Design review of a minibinder against Glov_0523

The target was the bacterial UPF0758 protein Glov_0523: MSNNAIKDWPEDERPREKLLKRGAAALSDAELLALVLRTGDAAAGKSAIDLGRELLERFDGNLRELAQAELNELQQIKGLGLAKAASIKAAFTLGKRFQARRLETLERFTSPAQVFDFFHHELRDNRKELFLTLLLDGKNRITRKVQVSEGSLNQSIVHPREVFAPAVRESAAAVIFIHNHPSGDPAPSREDHEITRRLNEAGEILGIKVLDHIIIGDGAYFSFVESGLL

The starting design was an 80-residue minibinder: MEVTAEVLLSTDDQVVVAFMKEGYPKDLYAIRRVPDDDPDSDEPLWEARNLDDLDKEPIRVYAADNEDALRKVVERLAEQ

Modelled complex:
């Protein structure tokens, strides 16, 4: 009586209807994935939303890990064949290309204020502490943004391995660190000072320059370089 | 359970290796050729640092090249 009523309606149609009526921002990650997948797996009795939830659960809700998954890894989920896996991969590839093109408007790093102006709208209202690394080439051009931590990990230590493995893979000449304080106060904590020191030491060993660490608050920022702390 | 090694960079004077567990980096090592203070050695001196724990003493090995240095560092880590 209780559960069967929900499962009798076509869940595959609700994310599309929600998109049309309320816009893409109203959709959950699972609903967005359902749109990309288009259909579920009738043989297994799974809706597209069910497959989307299963994808998220497989990667612990970590979209970064999902985006990096290989086609074979994606296909290990029952009901997710080559066509659906390709659609997932294509969606994340387009997102990656969009981020690369957005970063092109920065062109080169010129100042902490430039970085603040670019990122503060994105980060200002975020309830979670995010830690980002900008990768730069030998001509000070910003080539990639890497998100290192987010969410329930906001009290976790940022590890040099999480920062520098991508930087080494991408042959970065330099990095810039960015994170937000959800409180709105950009002043560095003791932990912020310590991780900055540790990351700078790791960068020196690797030959990758740490150009700055920029903390974004509400309408203001703190730069370790401007403060004489790098 | 098995820890694997992914070589991220290998040049004549540096190897950067990530030790992986279940697809996640566990430790990141920089293995670098460094100045040698023993004039009697026939092989260059290499120093390995765990970038996630720079307070640890470096591992120092004499090795003919970058591949030999990596092998010897992995052997020394296995002894711990």
């Amino acid at each position: 009586m209780s559960n069967n009523a929900i499962k009798d309606w076509p869940e595959d149609e609700r994310p599309r209807e929600k998109l049309l009526k309320r816009g893409a921002a109203a959709l959950s990650d699972a609903e967005l994935l359902a749109l990309v997948l288009r259909t579920g797996d009738a043989a297994a009795g799974k809706s597209a939303i069910d497959l989307g939830r299963e994808l998220l659960e497989r990667f612990d809700g970590n979209l970064r890990e999902l985006a990096q998954a290989e086609l074979n890894e994606l296909q290990q989920i029952k009901g997710l064949g080559l066509a659906k896996a390709a659609s997932i991969k294509a969606a994340f590839t387009l997102g990656k290309r969009f981020q690369a093109r957005r970063l092109e408007t920065l062109e080169r790093f010129t100042s902490p204020a430039q970085v603040f102006d670019f990122f503060h709208h994105e980060l200002r209202d975020n309830r979670k502490e995010l830690f980002l690394t900008l990768l730069l080439d030998g001509k000070n051009r910003i080539t990639r943004k890497v998100q290192v931590s987010e969410g329930s990990l906001n009290q976790s230590i940022v590890h040099p391995r999480e920062v520098f493995a991508p930087a080494v893979r991408e042959s970065a000449a330099a990095v810039i660190f960015i994170h937000n304080h959800p409180s709105g106060d950009p002043a560095p904590s003791r932990e912020d000072h310590e991780i900055t020191r540790r990351l700078n030491e790791a960068g020196e060993i690797l030959g990758i320059k740490v150009l700055d660490h920029i903390i974004i608050g509400d309408g203001a920022y703190f730069s370790f370089v401007e403060s004489g702390l790098l | 359970m098995e820890v694997t090694a992914e070589v991220l960079l290998s040049t004549d004077d540096q190897v950067v290796v990530a030790f992986m567990k279940e697809g996640y980096p566990k430790d990141l090592y920089a293995i670098r050729r460094v100045p040698d203070d023993d004039p009697d050695s026939d092989e260059p001196l290499w120093e390995a640092r765990n970038l996630d724990d720079l307070d640890k003493e470096p591992i120092r090995v004499y090795a003919a090249d970058n591949e030999d240095a990596l092998r010897k560092v992995v052997e020394r880590l296995a002894e711990q």

All structures and binding effects described here were inferred by computation, and none was measured.

The site was mostly helical, with a nonpolar surface of target F164, A165, V168, A202, I205 and L206 alongside the charged R161, R169 and E201. On the binder's first strand, E6 formed a salt bridge with target R169, and L8 packed against A165, V168 and R169. Binder V16, on the second strand, met target V168 and L206. On the third strand, binder P25 lay against target R161 and hydrogen-bonded to it through its own backbone, while binder L28 contacted R161 and F164. Binder R32, on the same strand, rested on target I205 and hydrogen-bonded to that residue's backbone.

Binder R49, on the fourth strand, also reached target I205. From the binder's loops, L51 covered target A202, I205 and L206, and L54 met target E201 and I205. Binder D52 lay against target R161, forming a salt bridge with its side chain and a hydrogen bond with its backbone.

Each step made one binder mutation in the template, meaning the best design up to that point.

Step 1. The L9Q variant was predicted to bind the target about as well as the template. Leucine at this first-strand position only grazed target V168, and glutamine did the same. So marginal a contact probably left the position free to be polar. The template kept L9.

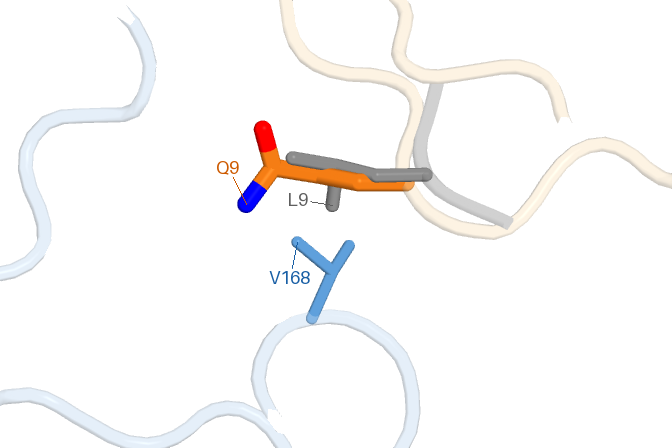
Binder mutation L9Q beside target V168, with the old side chain in gray, the new one in orange and the target residue in blue. Only one of the repeated predictions is pictured each time, with dashes for its possible hydrogen bonds; a bond that most other predictions lack is treated as absent in the text.

Step 2. K26D seemed neutral for modelled binding and was not kept. The third-strand lysine had only brushed target R161, whereas the aspartate hydrogen-bonded to it through its own backbone. However, R161 lost its hydrogen bond with binder P25 and its salt bridge with binder D52, and binder L54 came off target I205. The gain and losses may have offset each other.

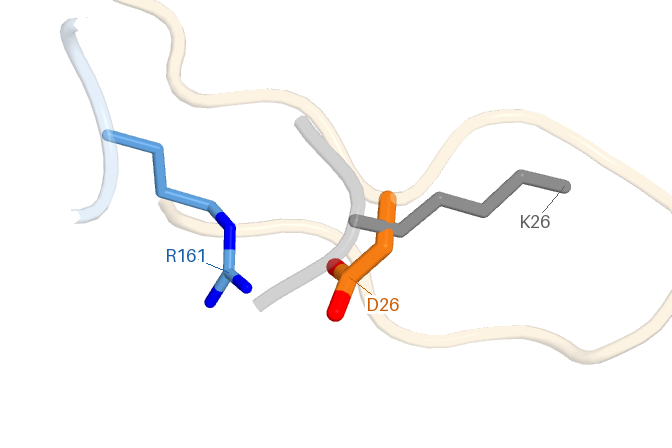
Binder mutation K26D with target R161.

Step 3. With L8F in place, the binder was predicted to fall far short of the template, and L8 stayed. Phenylalanine still met target A165 and R169 but lost leucine's contact with V168. The bond from binder P25 to target R161 also went, as did the packing of binder L54 on target I205. The rigid ring may have fitted poorly enough to shift the wider interface.

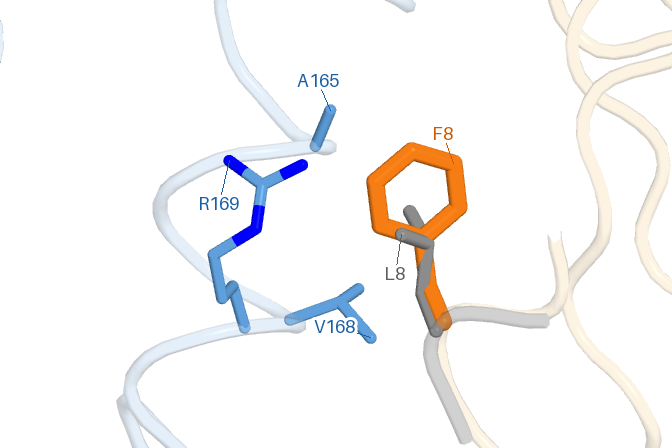
Binder mutation L8F with target A165, V168 and R169.

Step 4. Relative to the template, Q14V gave a poorer predicted binder and was dropped. The second-strand glutamine had lightly touched target I205 and L206, while valine made no lasting contact, perhaps because it was too short. Binder D52 gained packing against target P160, but binder R32 and L54 lost theirs on I205, and binder P25 lost its bond to target R161.

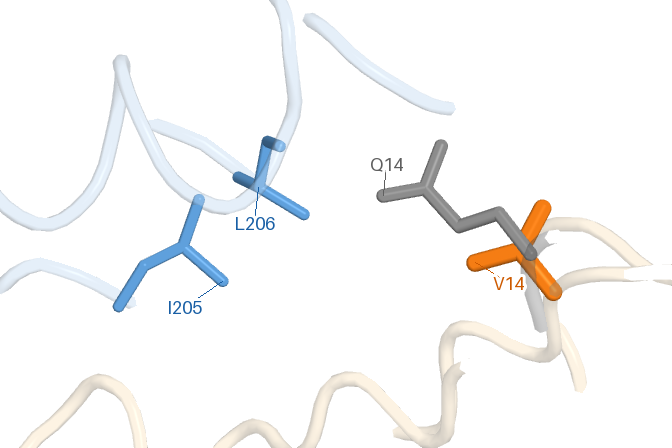
Binder mutation Q14V with target I205 and L206.

Step 5. L8M was computed to be probably looser than the template and was set aside. Like phenylalanine, methionine kept target A165 and R169 but missed V168. Binder R32 also lost its hydrogen bond to the target I205 backbone. Together, the two variants suggested that leucine's branched shape mattered here as well as its hydrophobicity.

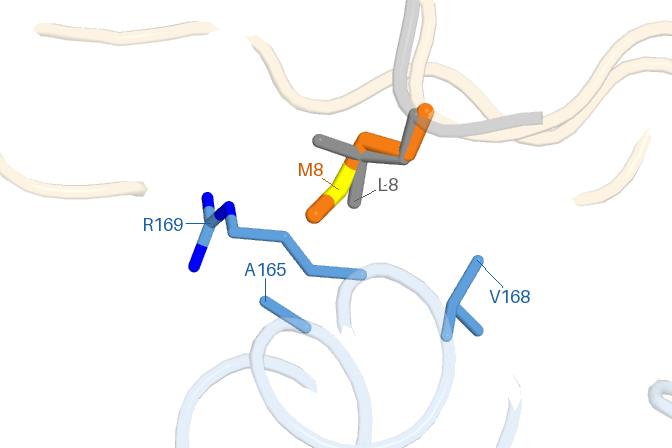
Binder mutation L8M with target A165, V168 and R169.

Step 6. R32F registered as essentially no change in predicted binding, so the template stood. Phenylalanine preserved the third strand's packing on target I205 but could not replace arginine's hydrogen bond to its backbone. That bond appeared to contribute little.

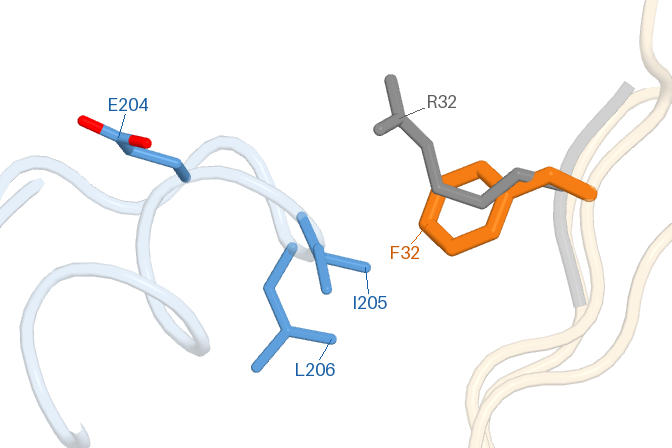
Binder mutation R32F with target E204, I205 and L206.

Step 7. The R32M variant was also expected to bind about as well as the template, and R32 remained. Methionine gave up the same hydrogen bond and only skimmed target I205. Neither the bond nor close packing therefore seemed essential at this position.

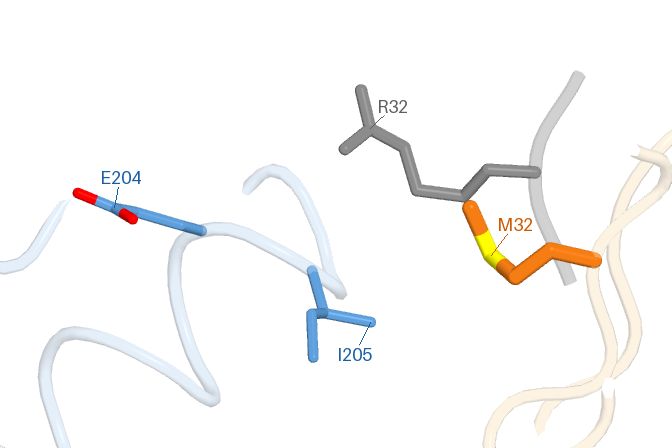
Binder mutation R32M with target E204 and I205.

Step 8. V16W seemed to hurt predicted binding severely and was rejected. Valine had sat against target V168 and L206, but the tryptophan variant could not be placed reliably on the target, so its contacts were unknown. A plausible inference was that the bulky indole did not fit a space suited to valine.

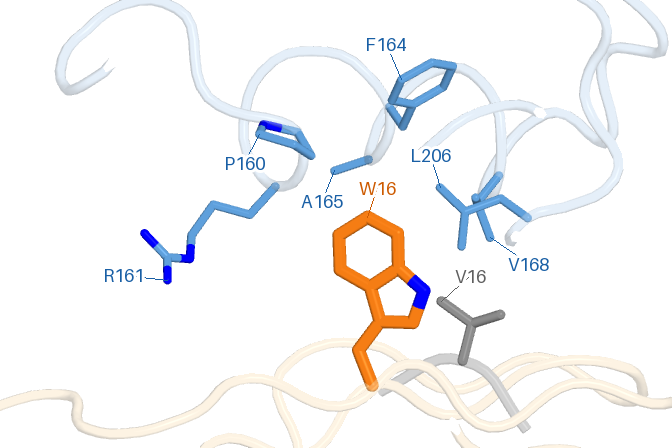
Binder mutation V16W with target P160, R161, F164, A165, V168 and L206.

Step 9. With Q14E in place, the binder underperformed the template in the predictions, and the mutation was discarded. Glutamate grazed target I205 and L206 just as glutamine had, so the contacts did not explain the result. Placing a charge beside nonpolar side chains may have carried a desolvation cost.

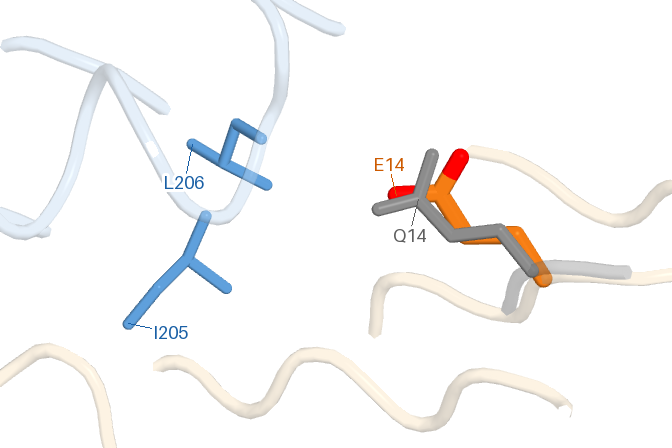
Binder mutation Q14E with target I205 and L206.

Step 10. Relative to the template, D27N made a roughly equivalent predicted binder and was not adopted. Both residues at this third-strand position made only glancing contact with target R161. The negative charge appeared dispensable despite the nearby arginine.

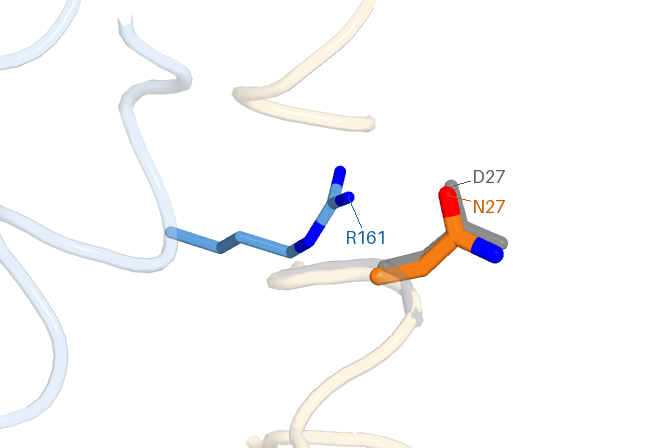
Binder mutation D27N with target R161.

Step 11. L28M was flagged as probably looser in modelled binding, so the template kept L28. Methionine lay against target R161 and F164 as leucine had, leaving no lost contact to account for the decline. The more flexible chain may have filled the space less snugly or cost more entropy to hold in place.

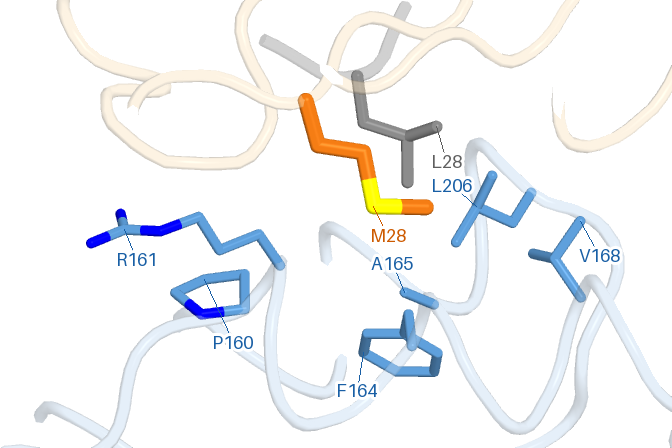
Binder mutation L28M with target P160, R161, F164, A165, V168 and L206.

Step 12. Q14F came out about level with the template in predicted binding and was not carried forward. The ring turned glutamine's light touch on target I205 and L206 into packing on L206, while binder R32 stopped packing on I205. Any benefit from the new nonpolar contact may have been spent accommodating the ring.

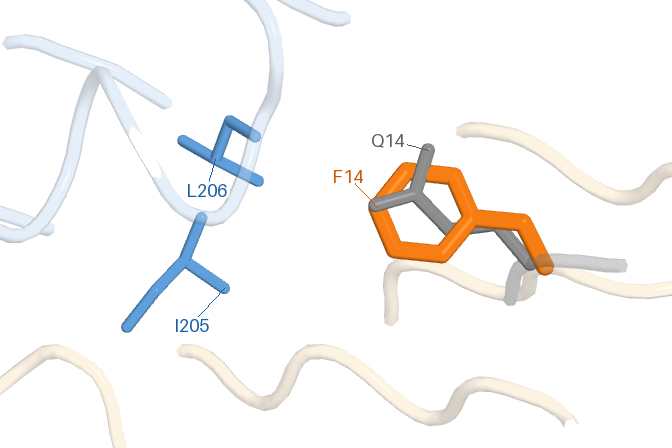
Binder mutation Q14F with target I205 and L206.

Step 13. The L54S variant was predicted to bind the target far worse and was rejected. The loop leucine had rested on target E201 and I205, whereas the serine variant yielded no trustworthy bound arrangement. A small polar side chain probably removed hydrophobic cover that helped seat the loop on this helix.

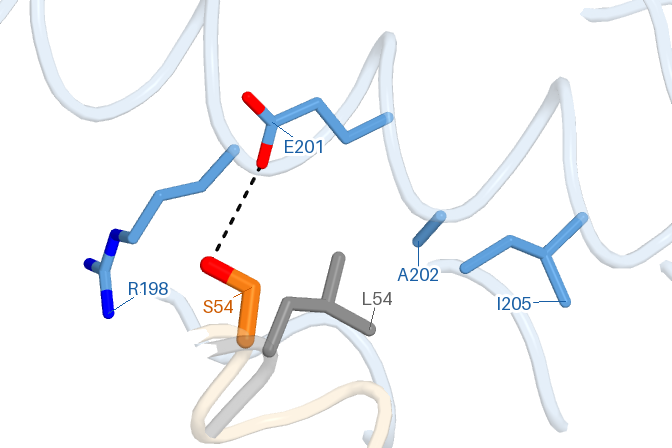
Binder mutation L54S with target R198, E201, A202 and I205.

Step 14. Q14M seemed to help computed binding, and this variant became the template. Methionine packed against target L206, where glutamine had only brushed I205 and L206. Binder R32 lost its hydrogen bond to the I205 backbone, a loss tolerated earlier. Methionine may have succeeded by reaching farther than valine, lacking glutamate's charge and adapting more readily than phenylalanine.

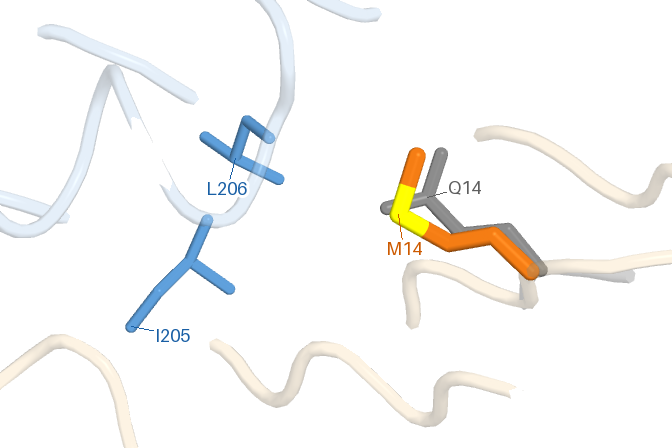
Binder mutation Q14M with target I205 and L206.

Step 15. With L9M added, the binder roughly matched the new template in predicted binding, and L9 was retained. Methionine made fuller contact with target V168 than leucine had, to no evident benefit. As with L9Q, the position seemed peripheral.

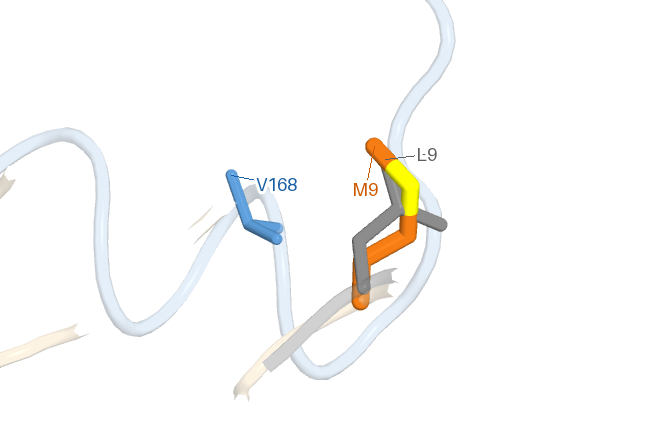
Binder mutation L9M with target V168.

Step 16. Relative to the template, P25I gave a better predicted binder, and it was carried forward with Q14M. In the Q14M template, proline had offered only its backbone hydrogen bond to target R161. Isoleucine kept that bond and also packed against the arginine. Binder L28 gained contact with target A165 and binder L54 with target A202, although binder K26 lost a backbone hydrogen bond to R161. The larger side chain, or release from proline's backbone constraint, may have let the binder settle more closely.

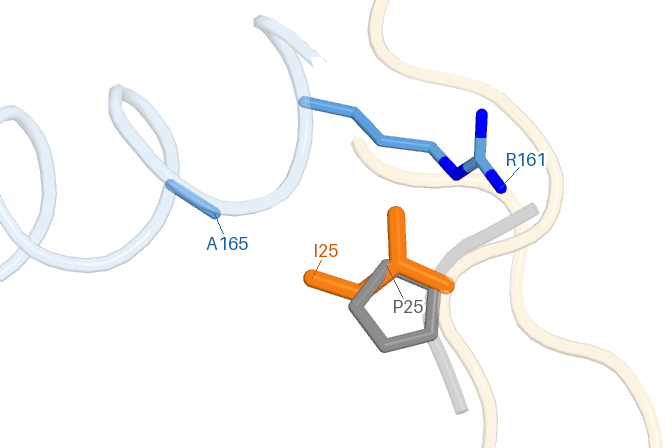
Binder mutation P25I with target R161 and A165.

Step 17. D37P amounted to no clear change in predicted binding and left the template as it was. Neither residue at this loop position made sustained contact with the target. Proline can stiffen a loop, but no advantage was apparent here.

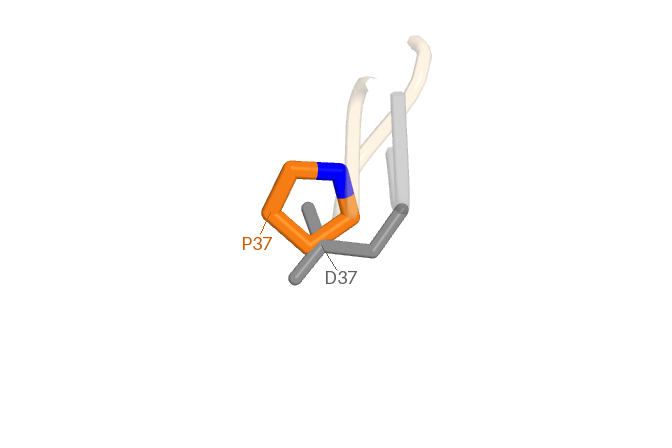
Binder mutation D37P, with no target residue near enough to be drawn.

The best design carried Q14M and P25I, had a confidently modelled interface, and was predicted to bind far better than the starting design: MEVTAEVLLSTDDMVVVAFMKEGYIKDLYAIRRVPDDDPDSDEPLWEARNLDDLDKEPIRVYAADNEDALRKVVERLAEQ

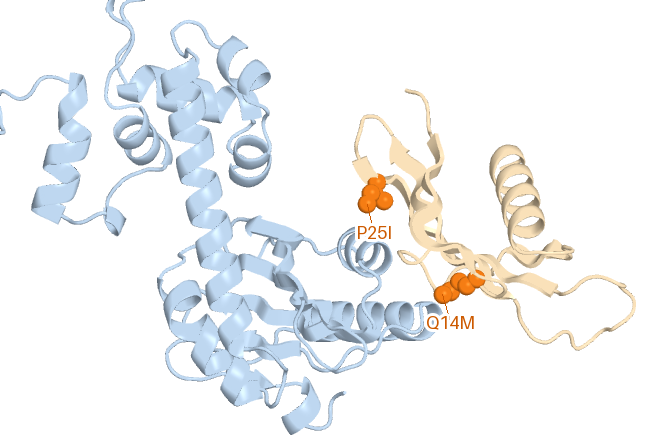
The final complex, with the target in pale blue, the binder in pale orange and the side chains changed by Q14M and P25I as orange spheres.

Overall, the predictions favored closely fitted aliphatic side chains over the target's nonpolar helical surface. The strongest evidence concerned binder L8 against target A165, V168 and R169, binder V16 against V168 and L206, and binder L54 against E201, A202 and I205. The predictions also preferred leucine at binder position 28 beside target F164, a flexible methionine at 14 reaching L206, and isoleucine at 25 against R161. Binder L51 and the salt bridges from binder E6 to target R169 and binder D52 to target R161 were part of the final interface, but these residues were never mutated. Binder positions 9, 26, 27, 32 and 37 tolerated the substitutions tried without gaining from them. The changes to avoid, on these predictions, were above all bulky aromatics at 8 or 16 and a small polar residue at 54, followed by methionine at 8 or 28 and a short or acidic side chain at 14.